# Side-chain changes in a nanobody modelled against a yeast BolA protein

The nanobody covers a surface of the BolA protein from Saccharomycetaceae where helices meet adjoining loops. One part is polar, with a glycine and two asparagines around the end of a helix. Beside it lie phenylalanine, isoleucine and leucine side chains, bordered by charged residues.

Target sequence: MRQPLIRNIIRMMSDSVPANKSIEGPIAKAISSKINGNFNELTKFEIYNDSYKHAGHHGMSESDNVTESHFRIELVTDEFKGIPLPKRHRIIFDLLSNEMDKIHALQIKARSQDEEARILAKSK

Starting nanobody sequence: EVQLVESGGGVVQPGGSLRLSCVASRIIFGISAMAWYRQTPGNQRDWLATIGILNSAKYADSVKGRFTVSRDNAKNTVYLQMNSLRPEDTALYYCRDNNYGYWGQGTLVTVSS

In silico complex, binder last:
């Protein structure tokens, strides 16, 4: 019961889009543009700005970027078949090197369609 | 300096084959998806094929099954193998990099009997 209540609170928080949660900022747009432009068989792409979860942290006072500091991305493409996860992450970090210089953290979920289907089947 | 140079165009009979090359300069060297387009006079450039950074390929319906895109990253070169050519394939052919949006000067393909 506690997990559904927490998820309901998260849904309520997404009804307005403050700058530290928005994906309409320049860094989020650059990440999205590079991902969408460089993968042919991209069947899923999701991007989340998690900077709001880190608002008021002391470490961020040394950076001008308080609204686009923390991102998560999820990609699903069969282009990842046969490619080990560390190499998938290296490819994405290399592609996004300019954006990585401007943010504090990027979490990556990079899967093939088979891997995504197995995760979705387990979540039923 | 020019970043992309297409070559391999020429005159070929209907049903024939031709292979185009696109050499990317060292200035834009890196992992980038590369695409082929073509243009006839008075028209916008039509997308034909894209090869992704992991060597997957995607094609426009008009060329699917007849054209094959490939790449050789050691040579900074992308290829377009064109088979079963038709008169309507007559066009100026361009390559494009998807990260920076550079275009080559194009190479002319003429398909005529």
């Amino acid at each position: 019961m506690r997990q559904p209540l927490i998820r309901n609170i998260i849904r309520m928080m997404s009804d307005s889009v403050p700058a530290n949660k928005s994906i309409e900022g320049p860094i989020a747009k650059a990440i999205s543009s590079k991902i969408n432009g460089n993968f042919n068989e991209l069947t899923k792409f999701e991007i989340y700005n998690d900077s709001y979860k880190h608002a008021g942290h002391h470490g961020m006072s040394e950076s001008d970027n308080v609204t686009e500091s923390h991102f998560r991305i999820e990609l699903v493409t069969d282009e990842f078949k046969g490619i080990p996860l560390p190499k998938r992450h290296r490819i994405i970090f290399d592609l996004l090197s300019n954006e990585m210089d401007k943010i504090h953290a990027l979490q990556i979920k990079a899967r093939s369609q088979d891997e995504e289907a197995r995760i979705l089947a387990k979540s039923k | 300096e020019v970043q992309l140079v297409e070559s391999g165009g020429g005159v070929v009979q209907p049903g024939g084959s031709l292979r185009l090359s696109c050499v990317a300069s060292r200035i834009i060297f890196g992992i980038s998806a590369m695409a082929w387009y073509r243009q006839t006079p008075g028209n916008q450039r039509d997308w034909l094929a894209t090869i992704g950074i992991l060597n997957s390929a995607k094609y426009a319906d008009s060329v699917k099954g007849r054209f094959t895109v490939s790449r050789d990253n050691a040579k900074n070169t992308v290829y377009l193998q064109m088979n079963s050519l038709r008169p309507e394939d007559t066009a100026l052919y361009y390559c494009r990099d998807n990260n920076y949006g550079y275009w080559g000067q194009g190479t002319l393909v003429t398909v005529s009997s």

Numbering is sequential along each chain and follows no antibody scheme. All structures and effects on binding are computed, and none is measured. Each trial alters the parent, meaning the best design so far, which is initially the starting nanobody.

## Trial 1: Ala33→Gly

Ala33, in the binder's CDR1 loop, rests against target Asn38 and hydrogen-bonds to it through the backbone. With glycine here, predicted binding is improved, and the variant becomes the parent. Gly33 gives up the packing but keeps the hydrogen bond, while binder Leu54 gains contact with target Phe39. Removing the methyl group may let the binder settle closer.

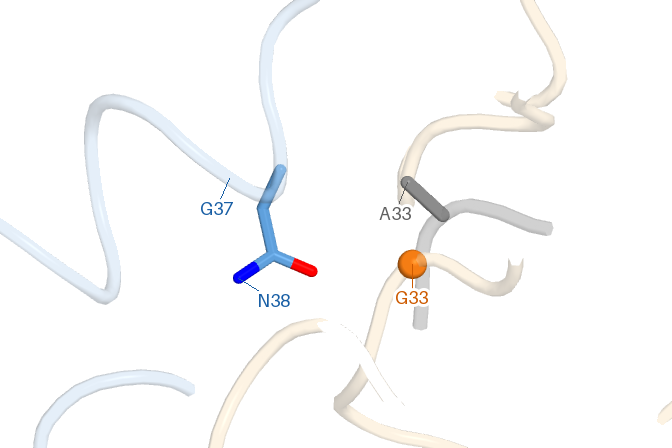
Ala33→Gly, with the old side chain in gray, the new residue in orange, and target Gly37 and Asn38 in blue. Only one of the repeated predictions is pictured each time, with dashes for its possible hydrogen bonds; the text goes by what most predictions agree on, which may be fewer bonds.

## Trial 2: Ser32→Thr + Gly33→Ser

Binder Ser32 only grazes target Asn38, the hydrogen-bond partner of the Gly33 backbone. The variant scores below the parent and is set aside. It has no reliable modelled placement on the target. Both changes add bulk near Asn38, so crowding is plausible, although neither can be singled out.

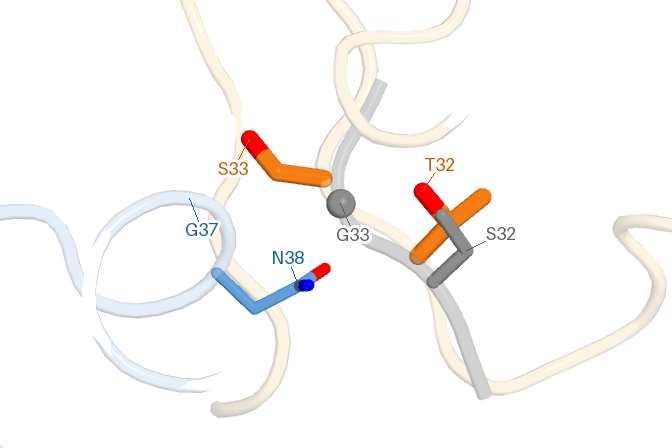
Ser32→Thr + Gly33→Ser beside target Gly37 and Asn38.

## Trial 3: Phe29→Tyr

Phe29, in CDR1, has no consistent contact with the target. Adding a hydroxyl to its ring is predicted to be helpful, and the change is carried forward. Tyr29 also lacks a regular target partner, so the contacts do not explain the gain.

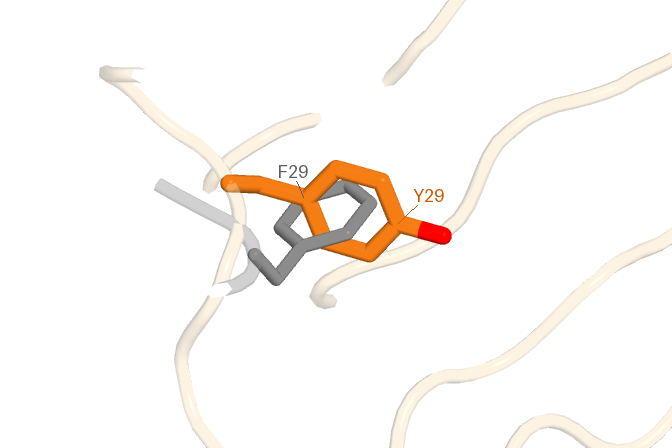
Phe29→Tyr, with no target residue near enough to be drawn.

## Trial 4: Ile28→Val + Tyr29→Phe

Neither Ile28 nor Tyr29 of the binder engages the target steadily. Predicted binding is reduced when both are replaced, and the parent stands. The new residues are equally uninvolved, but binder Ile53 loses contact with target Leu95, and binder Tyr100 loses its hydrogen bond and packing with target Lys34. The pair may act indirectly, by altering how the loops sit.

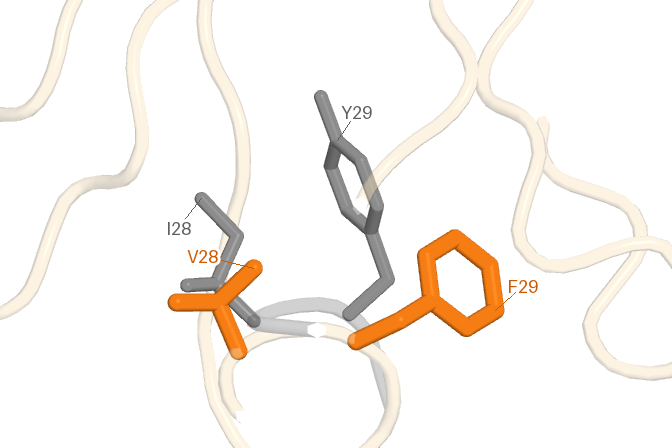
Ile28→Val + Tyr29→Phe, with no target residue within drawing range.

## Trial 5: Ile31→Leu + Gly33→Leu

Binder Ile31 brushes target Asn38, Asp94 and Leu95, while the Gly33 backbone bonds to Asn38. The variant is predicted to bind much more weakly and is dropped. No dependable pose emerges. Since even alanine scores below glycine at position 33, a clash from Leu33 is the likelier cause, though this trial does not isolate it.

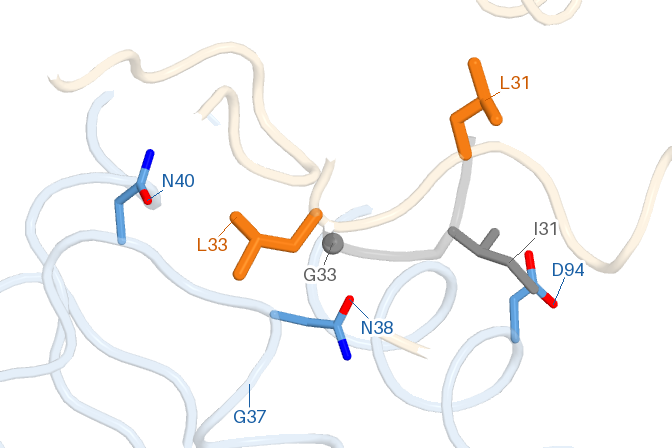
Ile31→Leu + Gly33→Leu near target Gly37, Asn38, Asn40 and Asp94.

## Trial 6: Leu54→Asn + Ser56→His

In CDR2, Leu54 lies against target Phe39, Glu79, Phe80 and Ile83, and Ser56 hydrogen-bonds to target Asn40 and Glu79. This pair scores far below the parent and is not kept. The complex cannot be modelled with confidence. Asparagine may be too polar for the largely hydrophobic patch, and histidine too large to reproduce serine's bonds.

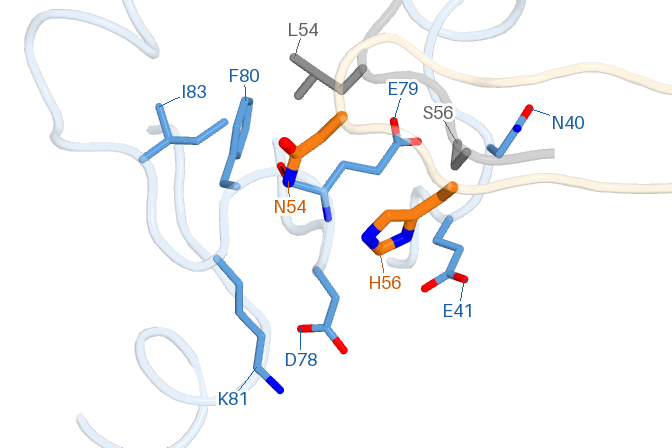
Leu54→Asn + Ser56→His among target residues including Asn40, Glu79, Phe80 and Ile83.

## Trial 7: Ser32→Gly + Ala57→His

Binder Ser32 and Ala57 make marginal contact with target Asn38 and Asn40, respectively. Together the changes are predicted to be helpful, and both enter the parent.

The new residues remain just as peripheral. Binder Ser56 gains packing against target Asn40, but contacts from Ile53 to target Leu95 and from Asn99 to target Lys34 disappear, as does the Tyr100 hydrogen bond to Lys34. These mixed shifts offer no clear explanation.

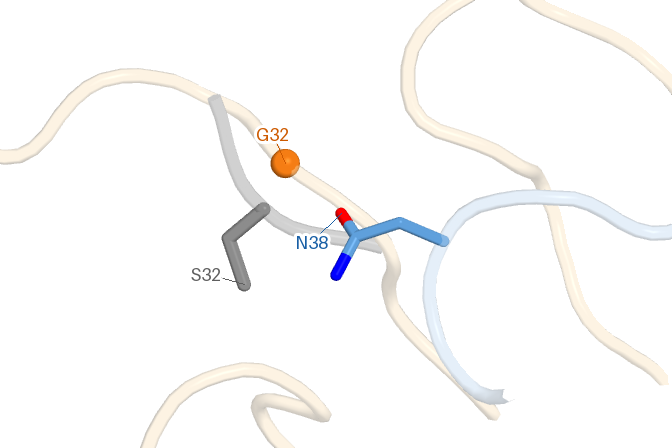
Ser32→Gly next to target Asn38.

## Trial 8: Ile51→Pro + Asn99→Arg

Binder Ile51 just reaches target Asn40, and Asn99, in CDR3, hydrogen-bonds to target Asn38. The variant is predicted to bind more weakly, so the parent is retained.

The binder shifts on the target. The Pro51 backbone bonds to Asn40, while Arg99 bonds to the backbone of target Asn36 and Phe39 and leans on Gly37. Binder residues 31 and 32 also gain backbone bonds. However, binder Gly33 and Ile53 lose theirs to Asn38, and Thr50 loses its bond to Asn40, which suggests that the new network is a poor exchange for the original.

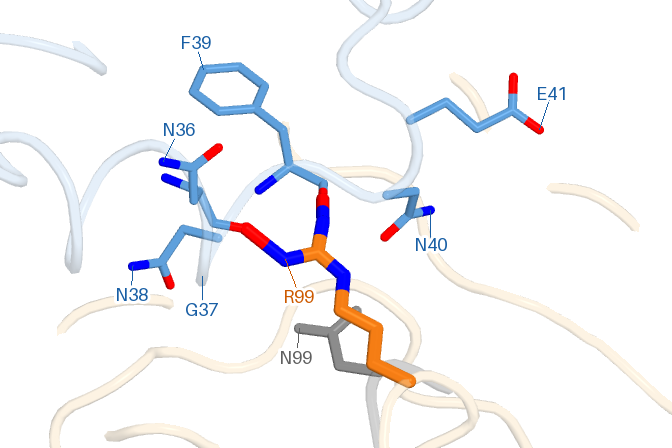
Asn99→Arg near target Asn36 through Glu41, with the old binder laid onto the new pose.

## Trial 9: Ile53→Val + Tyr100→Asn

Binder Ile53 contacts target Asn38 and Phe39 and shares a backbone-to-backbone hydrogen bond with Asn38. Tyr100 only skims target Lys34. The variant scores above the parent and replaces it.

Val53 keeps those interactions and also reaches target Ile91 and Leu95, whereas Asn100 has no lasting target contact. Binder Leu54 exchanges target Phe39 for Ile91, Asn99 gains packing with target Lys34 and Asn38, and Ser56 loses packing with target Asn40. The shorter valine may seat CDR2 more snugly, although removing the tyrosine could also contribute.

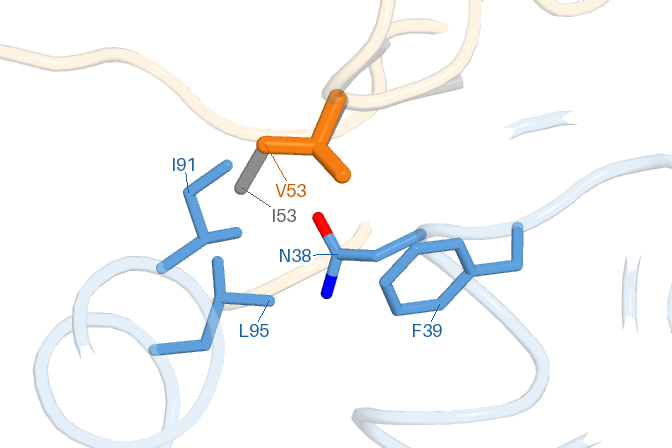
Ile53→Val with target Asn38, Phe39, Ile91 and Leu95.

## Trial 10: Gly33→Ser

Binder Gly33 meets target Asn38 through a backbone hydrogen bond. Serine, introduced alone this time, is predicted to be harmful, and glycine stays. Ser33 keeps that bond, presses against Asn38 and adds a bond to the backbone of target Gly37. Meanwhile, binder Asn98 loses its bond and packing with Gly37, and Thr50 loses packing with target Asn40. The serine appears to make its contacts at its neighbors' expense.

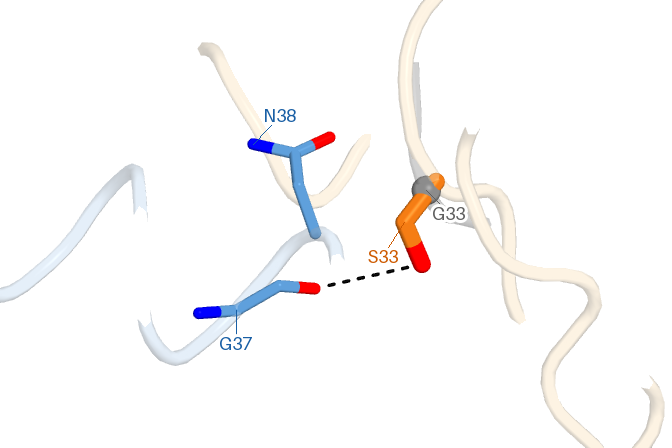
Gly33→Ser beside target Gly37 and Asn38.

## Trial 11: Gly52→Val

Gly52, in CDR2, lightly touches target Asn38 and Asn40. With valine, predicted binding is greatly reduced, and the change is discarded. The variant has no trustworthy pose. Flanking binder residues 50 and 53 bond to these asparagines through their backbones, so a branched side chain between them could force the surfaces apart.

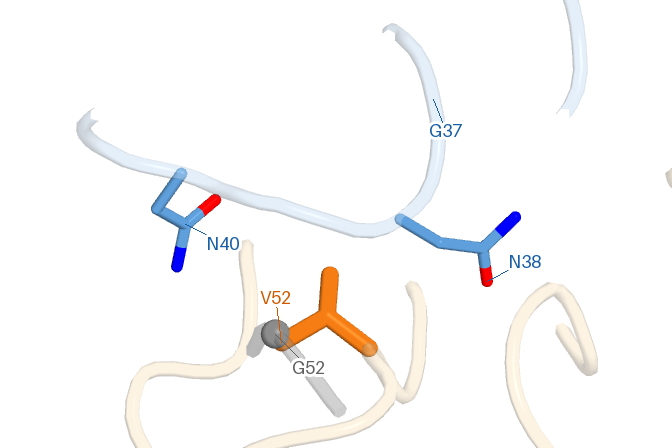
Gly52→Val near target Gly37, Asn38 and Asn40.

## Trial 12: Gly33→Asp + Ile51→Met

The binder's Gly33 backbone bonds to target Asn38, and Ile51 has only glancing contact with target Asn40. The variant scores far below the parent, which remains in place. Its position on the target is uncertain. Aspartate would bring bulk and charge into an apparently tight space, but a cost from Met51 cannot be excluded.

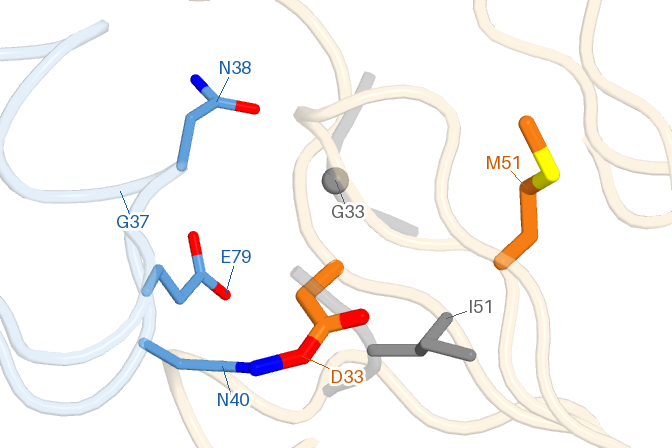
Gly33→Asp + Ile51→Met with target Gly37, Asn38, Asn40 and Glu79.

## Trial 13: Gly52→Ile

Isoleucine replaces binder Gly52, which sits just within reach of target Asn38 and Asn40. The change is predicted to be very harmful and is not adopted. As with valine, no reliable complex results. Both outcomes suggest that this position lacks room for a branched side chain or needs a backbone shape that favors glycine.

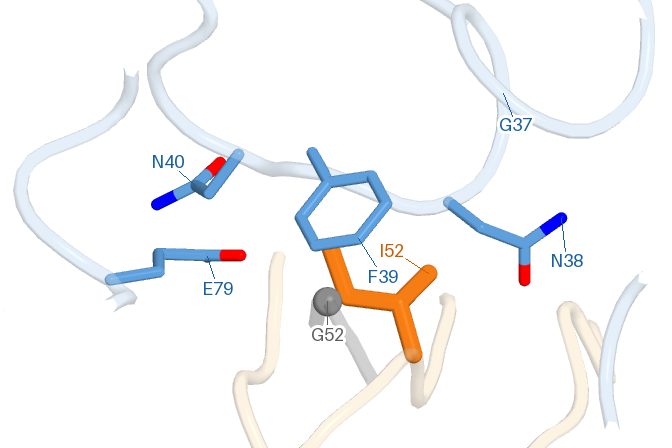
Gly52→Ile near target Gly37, Asn38, Phe39, Asn40 and Glu79.

## Trial 14: Leu54→Lys + Asn99→Arg

Binder Leu54 contacts target Glu79, Phe80 and Ile91. Binder Asn99 nestles among target Lys34, Asn38 and Leu95, bonding to Asn38 and the Leu95 backbone. Predicted binding is sharply reduced, and neither change is kept. Without a credible pose, the cause is uncertain. Lys54 could bury a charge against hydrophobic residues despite nearby Glu79, while Arg99 could be crowded or repelled by Lys34.

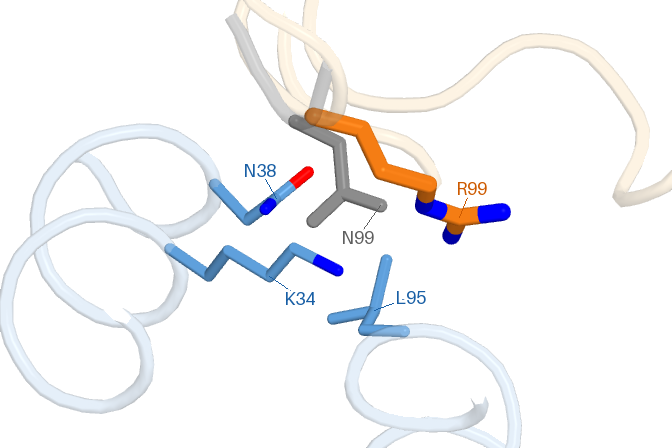
Asn99→Arg near target Lys34, Asn38 and Leu95, with the variant laid onto the earlier design's pose.

## Trial 15: Leu54→Tyr

Binder Leu54, seated against target Glu79, Phe80 and Ile91, is now changed alone. The tyrosine variant is predicted to bind far more weakly, and leucine remains. The binder cannot be placed with confidence. A long, rigid ring with a polar tip probably fits poorly in the space that leucine fills.

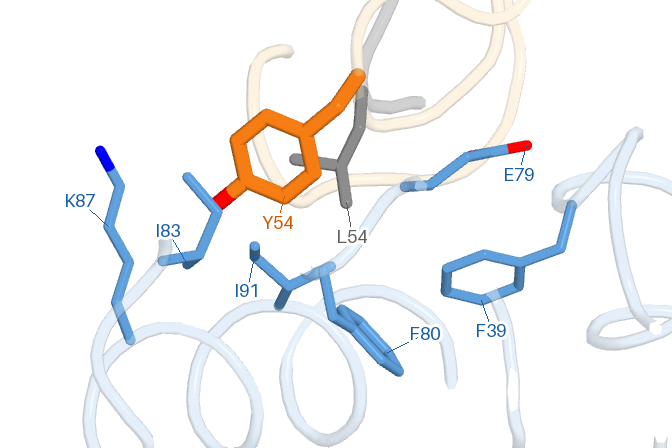
Leu54→Tyr among target Phe39, Glu79, Phe80, Ile83, Lys87 and Ile91.

## Trial 16: Leu54→Met

Methionine replaces the same leucine beside target Glu79, Phe80 and Ile91. It scores below the parent and is set aside. Met54 keeps Glu79 and Ile91, adds target Phe39 and Ile83, and loses Phe80. A flexible hydrophobic chain seems easier to accommodate than tyrosine, but may match the patch less well than branched leucine.

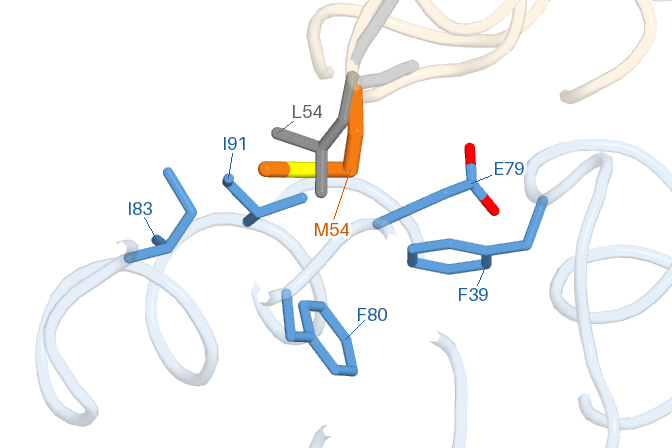
Leu54→Met among target Phe39, Glu79, Phe80, Ile83 and Ile91.

## Trial 17: Ile31→Leu + Gly32→Pro

In this parent, binder Ile31 has no persistent target contact, and Gly32 grazes target Asn38 and Leu95. Predicted binding is improved, and both changes are carried forward. Contacts at these positions stay the same, while binder Leu54 regains target Phe39. Proline may stiffen CDR1 in a suitable shape, but its effect cannot be separated from that of Leu31.

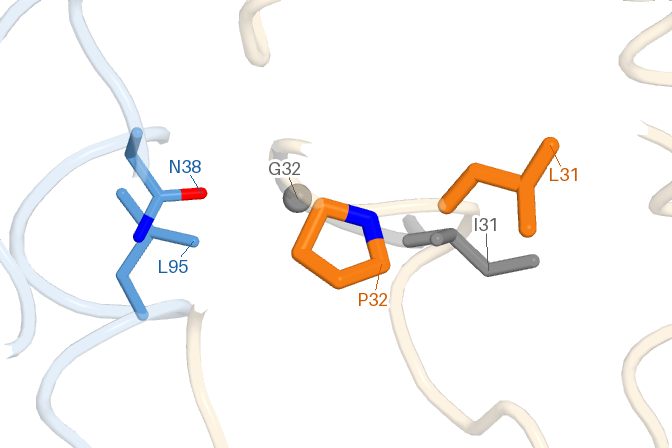
Ile31→Leu + Gly32→Pro near target Asn38 and Leu95, with the old binder laid onto the new pose.

## Trial 18: Tyr29→Phe

Binder Tyr29 now rests against target Asp94. Removing its hydroxyl leaves predicted binding essentially unchanged, and the parent keeps tyrosine. Phe29 contacts Asp94 and also target Ser97. Either ring appears adequate here, so tyrosine's earlier advantage may depend on the surrounding sequence.

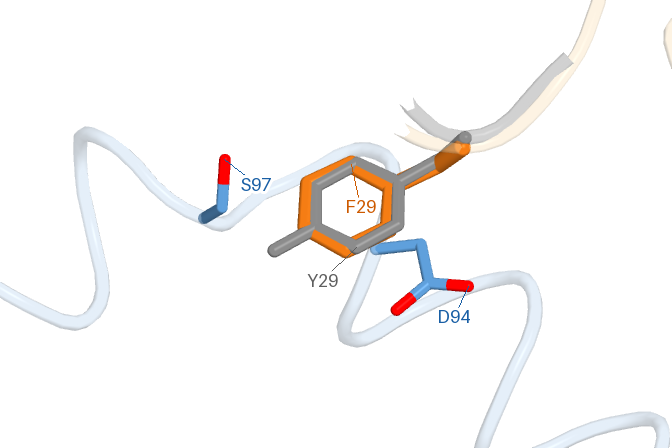
Tyr29→Phe beside target Asp94 and Ser97.

## The resulting design

The best design overall comes from trial 17. It carries Phe29→Tyr + Ile31→Leu + Ser32→Pro + Ala33→Gly + Ile53→Val + Ala57→His + Tyr100→Asn, scores far above the starting nanobody, and has a confidently predicted interface.

Final sequence: EVQLVESGGGVVQPGGSLRLSCVASRIIYGLPGMAWYRQTPGNQRDWLATIGVLNSHKYADSVKGRFTVSRDNAKNTVYLQMNSLRPEDTALYYCRDNNNGYWGQGTLVTVSS

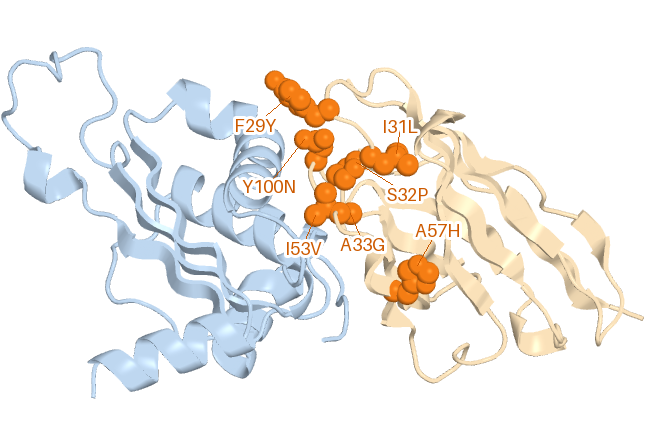
The whole final complex, with the target in pale blue, the binder in pale orange, and side chains that differ from the start as orange spheres.

## What this target wants from a binder

The predictions favor a close backbone approach to target Asn38 and Asn40. Binder Gly33 and Val53 bond to Asn38 this way, and Thr50 and Ser56 to Asn40, with Lys58 alongside. Glycine is preferred at binder positions 33 and 52, probably because it leaves room for this approach.

Compact aliphatic side chains are favored at binder positions 53 and 54, where valine and leucine together cover target Phe39, Phe80, Ile91 and Leu95. Short polar residues complete the modelled interface: Ser56 bonds to target Asn40 and Glu79, Asn98 to target Gly37, and Asn99 to target Asn38 and Leu95, although none is tested alone. Binder position 29 accepts tyrosine or phenylalanine in the final setting, and Leu31 and Pro32 are favored as a pair.

The predictions argue against adding side chains at binder positions 33 or 52, and against tyrosine or, less strongly, methionine at 54. Asparagine or lysine at 54, histidine at 56 and arginine at 99 also look unfavorable, on the evidence of paired changes only. Preserving the hydrogen bonds around target Gly37, Asn38 and Asn40 is favored over adding new ones that displace them.